The target is an HTH hxlR-type domain-containing protein from unclassified Chloroflexota, possibly a single domain of it.

Target sequence: MDGEALLDAVARGIRRRVEEQARAEERLARFVFREGEPVAPTPGGATASDWRYFVARTLREAGEPGTLALLERIGPDGRRLAELADGPPGSTDRSALADRVGRLSQAGLLGRELETDRVTLTPLGEALLALADELARRAGEVTP

Starting binder sequence: MSKEEIKKLLDILVEIADELLEKYREKYGPNSPTFQMIKEAFKGILQIIAVKLIEQIRREEEKS

Computed backbone of the complex, before any changes:
């Protein structure tokens, strides 16, 4: 209940999670790729150290202004790029939007179907959006 | 932001992450690369935010 006890509990939890992450990274380094099939969310042959850099890039891209709003517009069913270009007033031109979609795809947040030009959320993109949405919802219950 | 508000936000973030990870564990399986990537991204977010919040709390205590 007191503040020092809470801080100690949080610090122990953080240390435990860091240790779990280190062990998970070791396991992933052994099993990241299987012959003949790319494994989501790894873009074509990542090692354990590439995995950490990939996650860091993903978090940086997710934090760029407007990214979460774009993910929300795409939604669980996806949207065609042309539909995204017809968004709110002042929307970015189609070329800039396509570039942004490309960067988010390289960061593992979006997928793009070639035949339909449909943009969808990857499982990682959906999960990060869900985390952000729940945090925003519950943070509104914290009194300033 | 008050120290109590910071602690509540950290507790809320951990609770949300645990709830969503259980959902995705059930959906994709605990050993799937998809679930492992989501888990690692959530852990990275937790690490960055928690370290910064703990440092901010320490600095505010030292000002007193």
């Amino acid at each position: 209940m007191d503040g020092e006890a809470l801080l100690d509990a949080v610090a122990r939890g953080i240390r435990r999670r860091v240790e779990e992450q280190a062990r998970a990274e070791e396991r992933l380094a052994r099993f990241v790729f299987r012959e003949g099939e790319p494994v989501a969310p790894t873009p074509g042959g990542a090692t354990a150290s590439d995995w950490r850099y990939f996650v860091a890039r993903t978090l940086r891209e997710a934090g760029e202004p407007g990214t979460l709003a774009l993910l929300e517009r795409i939604g669980p069913d996806g949207r065609r790029l042309a539909e995204l270009a017809d968004g709110p007033p002042g929307s970015t031109d189609r070329s800039a939007l396509a570039d942004r979609v490309g960067r988010l795809s390289q960061a593992g947040l979006l997928g793009r179907e070639l035949e339909t030009d449909r943009v969808t959320l990857t499982p990682l993109g959906e999960a990060l959006l869900a985390l952000a949405d729940e945090l925003a919802r519950r943070a509104g219950e914290v009194t300033p | 932001m008050s120290k109590e508000e910071i602690k509540k936000l950290l507790d809320i973030l951990v609770e949300i992450a645990d709830e969503l990870l259980e959902k995705y564990r059930e959906k994709y399986g605990p050993n799937s690369p998809t679930f492992q990537m989501i888990k690692e991204a959530f852990k990275g977010i937790l690490q960055i935010i928690a370290v910064k919040l703990i440092e901010q709390i320490r600095r505010e205590e030292e000002k007193s």

All structures and effects on binding described here are computed predictions, and none has been tested by experiment.

The first design combines p.Asp18Asn, p.Leu20Val and p.Ile54Met, and ranks worse than the starting binder, which remains the running best. In the binder's first helix, position 18 stays clear of the target, while Val20 keeps leucine's contacts with target Ala130 and Leu131 and adds Glu134. In the second helix, Met54 loses isoleucine's contact with target Ile14. The binder also moves: its Tyr24 gains a hydrogen bond to the backbone of target Glu126, but its Glu19 nears the like-charged target Glu134, and its Leu9 leaves target Ala139 and Val142. These costs may outweigh the gains.

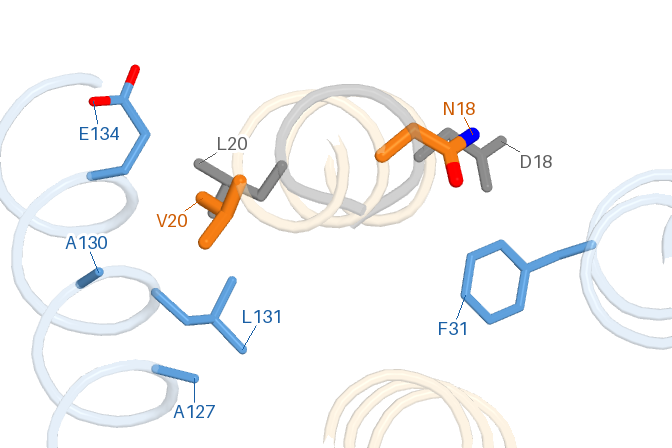
Substitutions p.Leu20Val and p.Asp18Asn, with old side chains in gray, new ones in orange, and target Phe31, Ala127, Ala130, Leu131 and Glu134 in blue. The close-ups each come from a single predicted structure, whose polar contacts are dashed; some don't hold up in repeat predictions, and the text doesn't count them.

With p.Leu13Ile, p.Asp18Leu and p.Ile54Leu, the design ranks level with the running best and is not kept. Binder Ile13 preserves the hydrophobic contact with target Leu135, and Leu18 finds target Phe31, where aspartate had no partner. Leu54 gives up target Ile14, so that contact appears dispensable, and its loss alone is unlikely to explain the previous result.

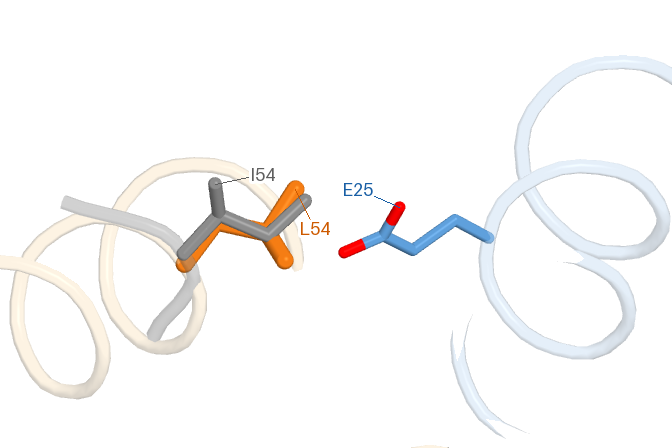
Substitution p.Ile54Leu, shown with target Glu25.

The design carrying p.Leu10Lys, p.Glu40Asp and p.Leu46Ala ranks worse. Binder Glu40, in the second helix, lies against target Trp51, whereas the shorter aspartate only grazes Trp51 and Val55. Positions 10 and 46 have no lasting target contact before or after, though removing their leucines could loosen the binder's own core. As the binder resettles, its Ile45 loses target Leu131 and its Leu9 loses target Val142.

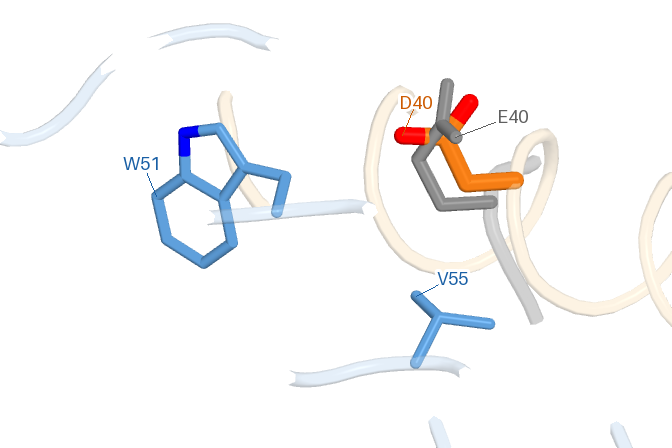
Substitution p.Glu40Asp beside target Trp51 and Val55.

Substitutions p.Asp11Glu, p.Glu15Ile and p.Lys27Ala, all in the first helix, leave the ranking about the same. Binder position 11 stays off the target, Ile15 replaces a salt bridge to target Arg138 with a glancing contact, and Ala27 drops lysine's slight contact with target Glu126. Binder Leu9 slides from target Ala139 and Val142 to Leu135, and binder Leu13 gains target Leu131. Either this repacking compensates, or the salt bridge contributes little.

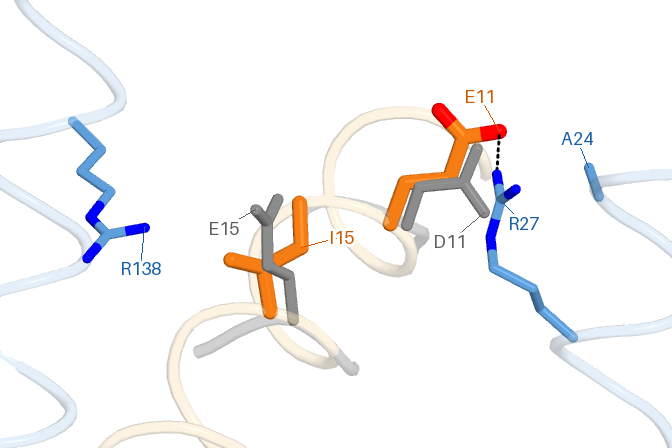
Substitutions p.Asp11Glu and p.Glu15Ile, with target Ala24, Arg27 and Arg138.

A design with p.Leu9Ser, p.Phe42Trp and p.Lys43Leu ranks far worse. It cannot be placed reliably on the target, so only the old contacts offer clues. Binder Leu9 covers target Ala139 and Val142, binder Phe42 fits against target Ala127, Leu128 and Leu131, and binder Lys43 has no regular partner. Serine would leave one hydrophobic patch poorly covered, and tryptophan might crowd the other, but the effects cannot be separated.

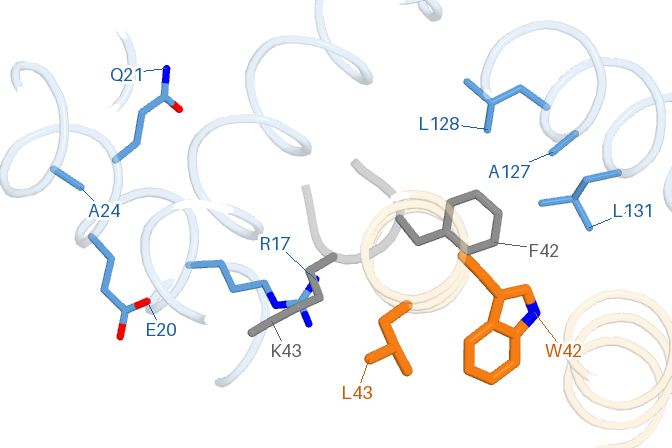
Substitutions p.Phe42Trp and p.Lys43Leu, with target residues including Arg17, Gln21, Ala127, Leu128 and Leu131.

Pairing p.Glu5Asp with p.Lys43Asn makes no clear difference to the ranking. Near the binder's N-terminus, Asp5 retains target Val142 but loses Thr143, while Asn43 just brushes target Arg17. Binder Met37 picks up target Phe33. The lysine at 43 therefore seems unnecessary, which points toward the other substitutions in the preceding design.

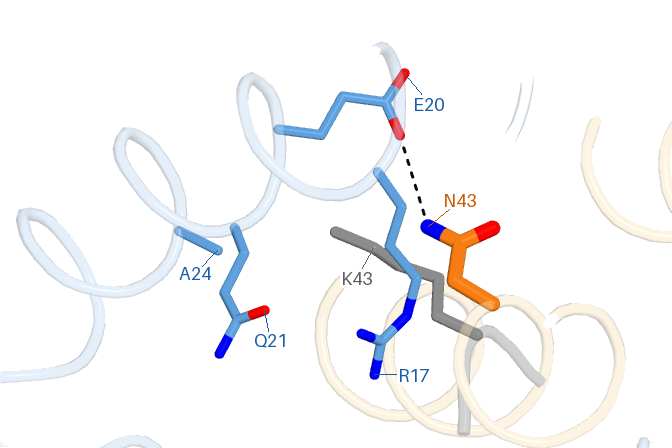
Substitution p.Lys43Asn near target Arg17, Glu20, Gln21 and Ala24.

The design with p.Lys7Arg and p.Pro33Ile ranks roughly even with the running best. Binder position 7 keeps its positive charge and stays away from the target. At the start of the second helix, Pro33 skims target Pro41 and Trp51, and isoleucine forms no lasting contact, so the added hydrophobic bulk apparently goes unused.

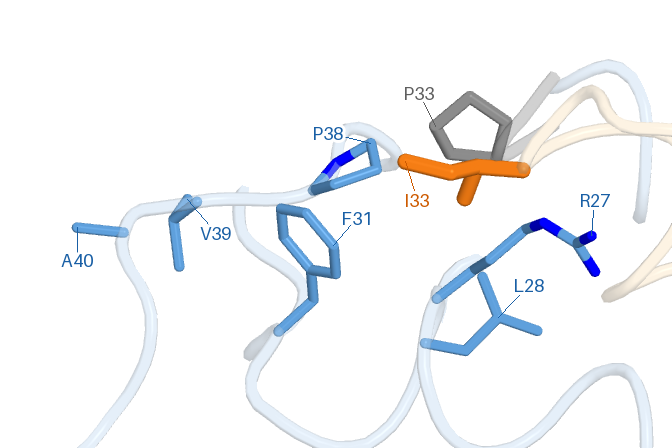
Substitution p.Pro33Ile, with target Arg27, Leu28, Phe31, Pro38, Val39 and Ala40.

Introducing p.Leu13Trp and p.Glu19Tyr gives a design that ranks worse. Binder Trp13 still meets target Leu135, but its larger ring gains no further partner. Tyr19 forfeits glutamate's salt bridge to target Arg138 and makes only faint contact with Glu134. A new salt bridge between binder Lys27 and target Glu126 does not rescue the design. Extra bulk at 13 and the missing charge at 19 are both plausible causes.

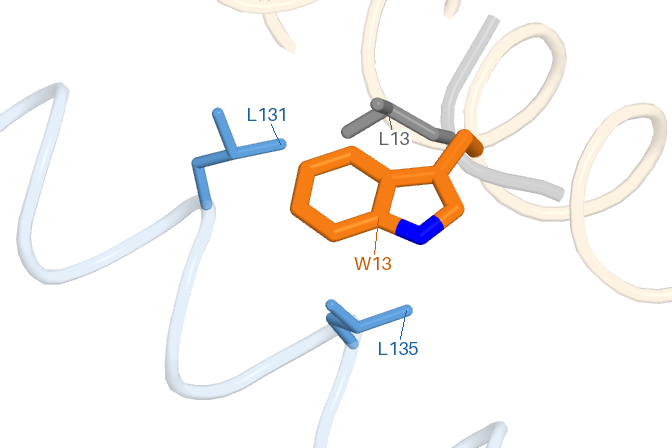
Substitution p.Leu13Trp next to target Leu131 and Leu135.

Together, p.Ile12Ala, p.Lys27Leu and p.Phe42Asp rank far worse, with no dependable model of the complex. Binder Ile12 normally rests against target Arg138, a contact alanine is probably too short to keep, while binder Lys27 is peripheral. The likeliest problem is Asp42, which would put a charge against the nonpolar target Ala127, Leu128 and Leu131, although it is not tested alone.

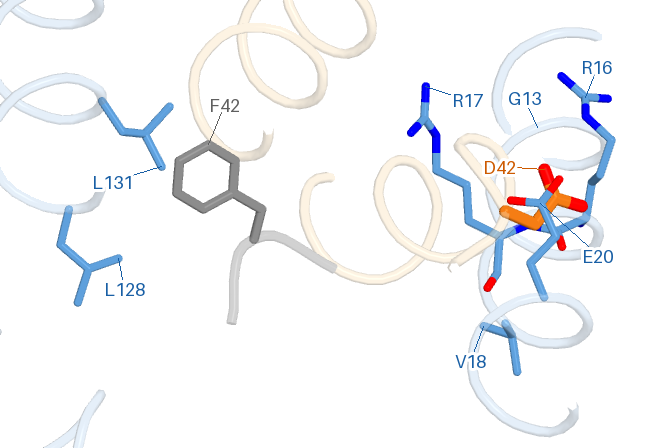
Substitution p.Phe42Asp, overlaid on the earlier design's pose, with target residues including Arg17, Val18, Leu128 and Leu131.

The ranking is essentially unchanged by p.Asp18Gln and p.Gln36Met. Binder position 18 again lacks a partner, and Met36, in the second helix, loses glutamine's marginal contact with target Trp51. Neither change seems to disturb anything important.

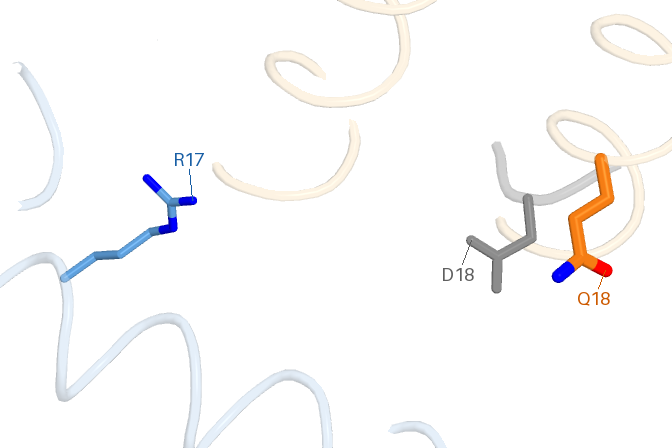
Substitution p.Asp18Gln, shown with target Arg17.

Combining p.Glu5Thr, p.Ala17Gly and p.Gln47Leu yields a tie, so the starting binder is still the running best. Binder Thr5 keeps target Thr143 but not Val142, Gly17 loses alanine's light touch on target Leu131, and position 47 is unengaged with either side chain. Binder Ile16 also slips off target Leu131. The contacts do not show why these losses are tolerated.

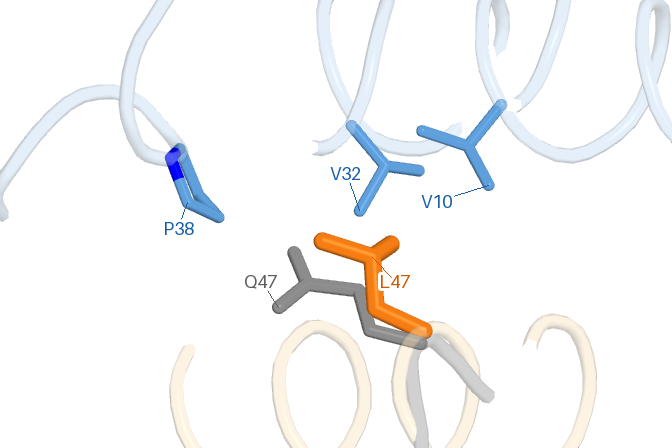
Substitution p.Gln47Leu, with target Val10, Val32 and Pro38.

The design with p.Glu5Gln and p.Ala41Val ranks better and becomes the running best. Binder Gln5 stays against target Val142 and adds a hydrogen bond to its backbone, though it loses Thr143. Unlike glutamate, the neutral amide can donate a hydrogen bond. In the second helix, Ala41 only just reaches target Val55, Leu59, Leu124 and Leu128, whereas valine sits firmly against Thr58 and Leu124, apparently filling spare room. Neighboring binder Phe42 loses target Leu128. Either substitution, or both, could account for the gain.

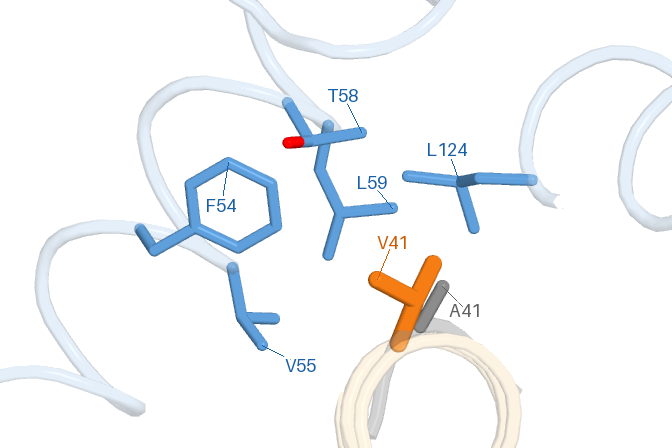
Substitution p.Ala41Val among target Phe54, Val55, Thr58, Leu59 and Leu124.

Adding p.Lys8Gln, p.Pro33Leu and p.Glu40His produces a design that ranks better and takes over as the running best, with Gln5 and Val41 retained. Binder Gln8 holds lysine's contact with target Val142. Leu33 reaches target Trp51, which proline does not engage in the preceding best, and His40 sets a ring against the same tryptophan in place of an acidic side chain. Fuller coverage of Trp51 is a reasonable explanation. Isoleucine at 33 made no such contact, so shape or the surrounding substitutions may matter.

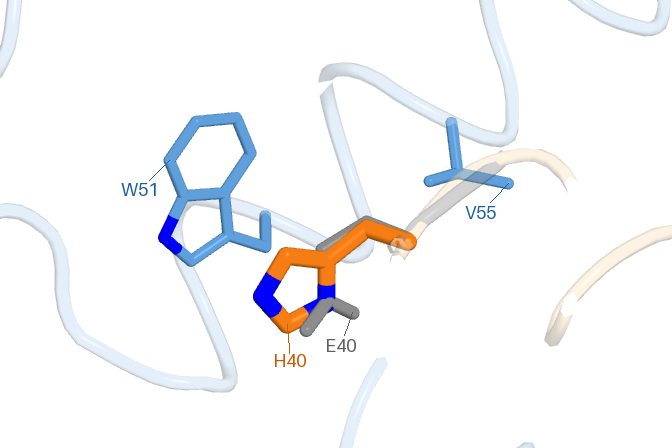
Substitution p.Glu40His beside target Trp51 and Val55.

On this background, p.Leu13Met with p.Gln36Trp ranks worse. Binder Met13 keeps target Leu135. Binder Gln36 by now lies against target Trp51, and tryptophan extends that contact to Leu28, Ala29 and Val55. However, binder His40 loses target Trp51, and binder Leu9 and Ile16 lose target Val142 and Leu131, respectively. The large ring may win its contacts at the expense of the existing fit, though methionine could share the blame.

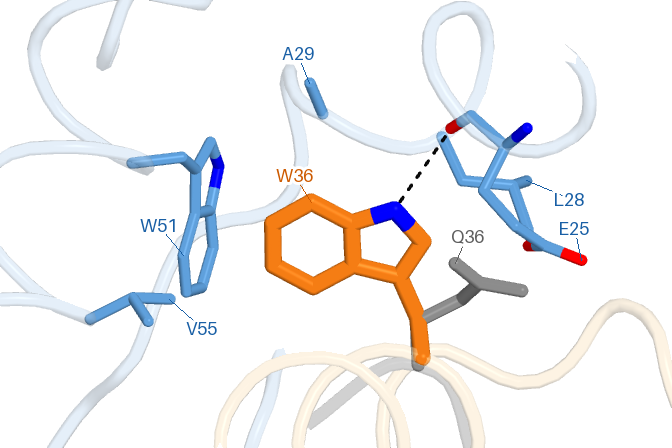
Substitution p.Gln36Trp, with target Glu25, Leu28, Ala29, Trp51 and Val55.

A design bearing p.Glu15Asp and p.Gln36Arg ranks on a par with the running best and is not carried forward. Binder Glu15 has only a slight contact with target Arg138 at this stage, as does aspartate. Arg36 lies along target Trp51 as glutamine does, suggesting that a flexible side chain is tolerated here.

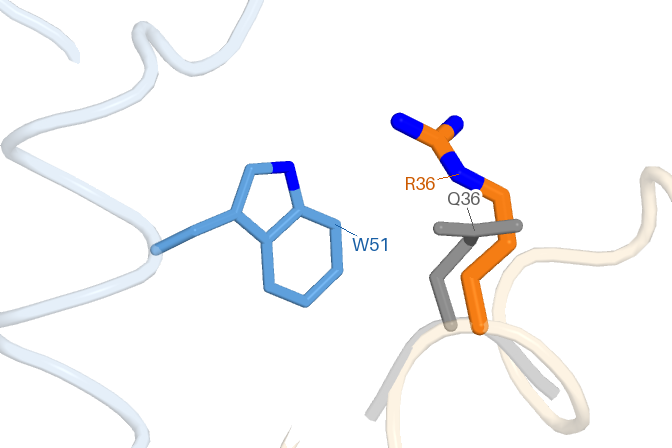
Substitution p.Gln36Arg against target Trp51.

With p.Leu13His, p.Tyr28His and p.Ile38Asn, the design ranks far worse, and its position on the target is unresolved. In the running best, binder Leu13 meets target Leu135, binder Tyr28 meets target Pro123, and binder Ile38 meets target Leu124 and Ala127. Each substitution makes a hydrophobic contact more polar, which probably undermines both helices.

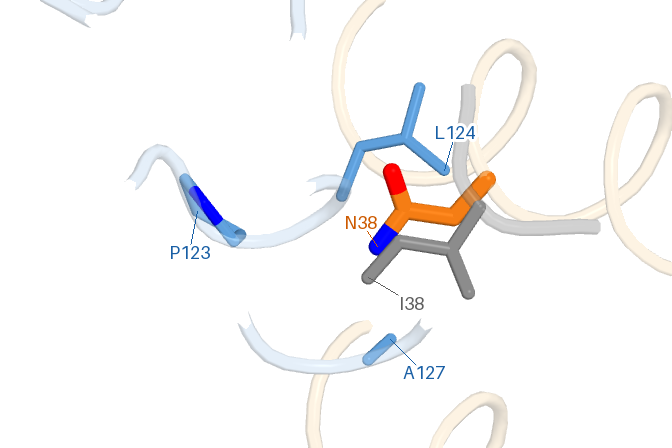
Substitution p.Ile38Asn, with target Pro123, Leu124 and Ala127.

The best design overall carries p.Glu5Gln, p.Lys8Gln, p.Pro33Leu, p.Glu40His and p.Ala41Val. It ranks better than the starting binder, and its interface is predicted with confidence.

Final binder sequence: MSKEQIKQLLDILVEIADELLEKYREKYGPNSLTFQMIKHVFKGILQIIAVKLIEQIRREEEKS

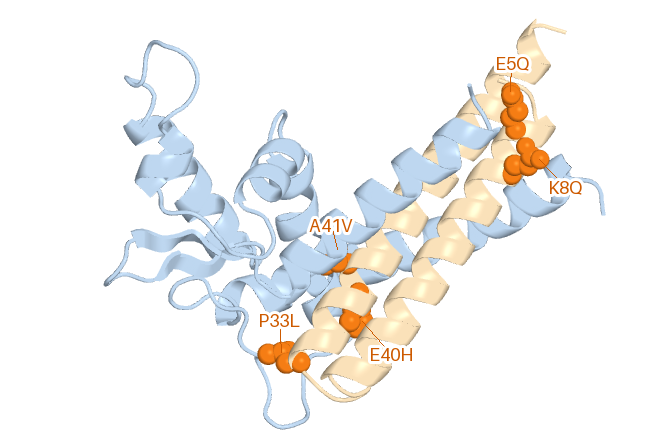
The whole final complex, with the target in pale blue, the binder in pale orange, and side chains that differ from the start as orange spheres.

For this target, the predictions favor a largely hydrophobic face spanning both binder helices. In the first, Leu9, Ile12, Leu13, Ile16, Leu20, Tyr24 and Tyr28 cover the target from Val142 back to Pro123. In the second, Met37, Ile38, Phe42 and Ile45 engage the surface formed by target Phe54, Leu59, Leu124, Ala127 and Leu131, with a small branched residue at 41 against target Thr58 and Leu124. At the edges, the preferred designs have a hydrogen-bond donor at binder position 5 for the backbone of target Val142, an acid at 19 for target Arg138, and leucine at 33 and histidine at 40 around target Trp51. Binder positions 7, 11, 15, 18, 43 and 47 appear permissive. The models argue against polar or charged residues at 9, 13, 38 and 42, tryptophan at 13, 36 or 42, and the short aspartate at 40. Because every design changes several residues at once, each of these single-position preferences remains an inference.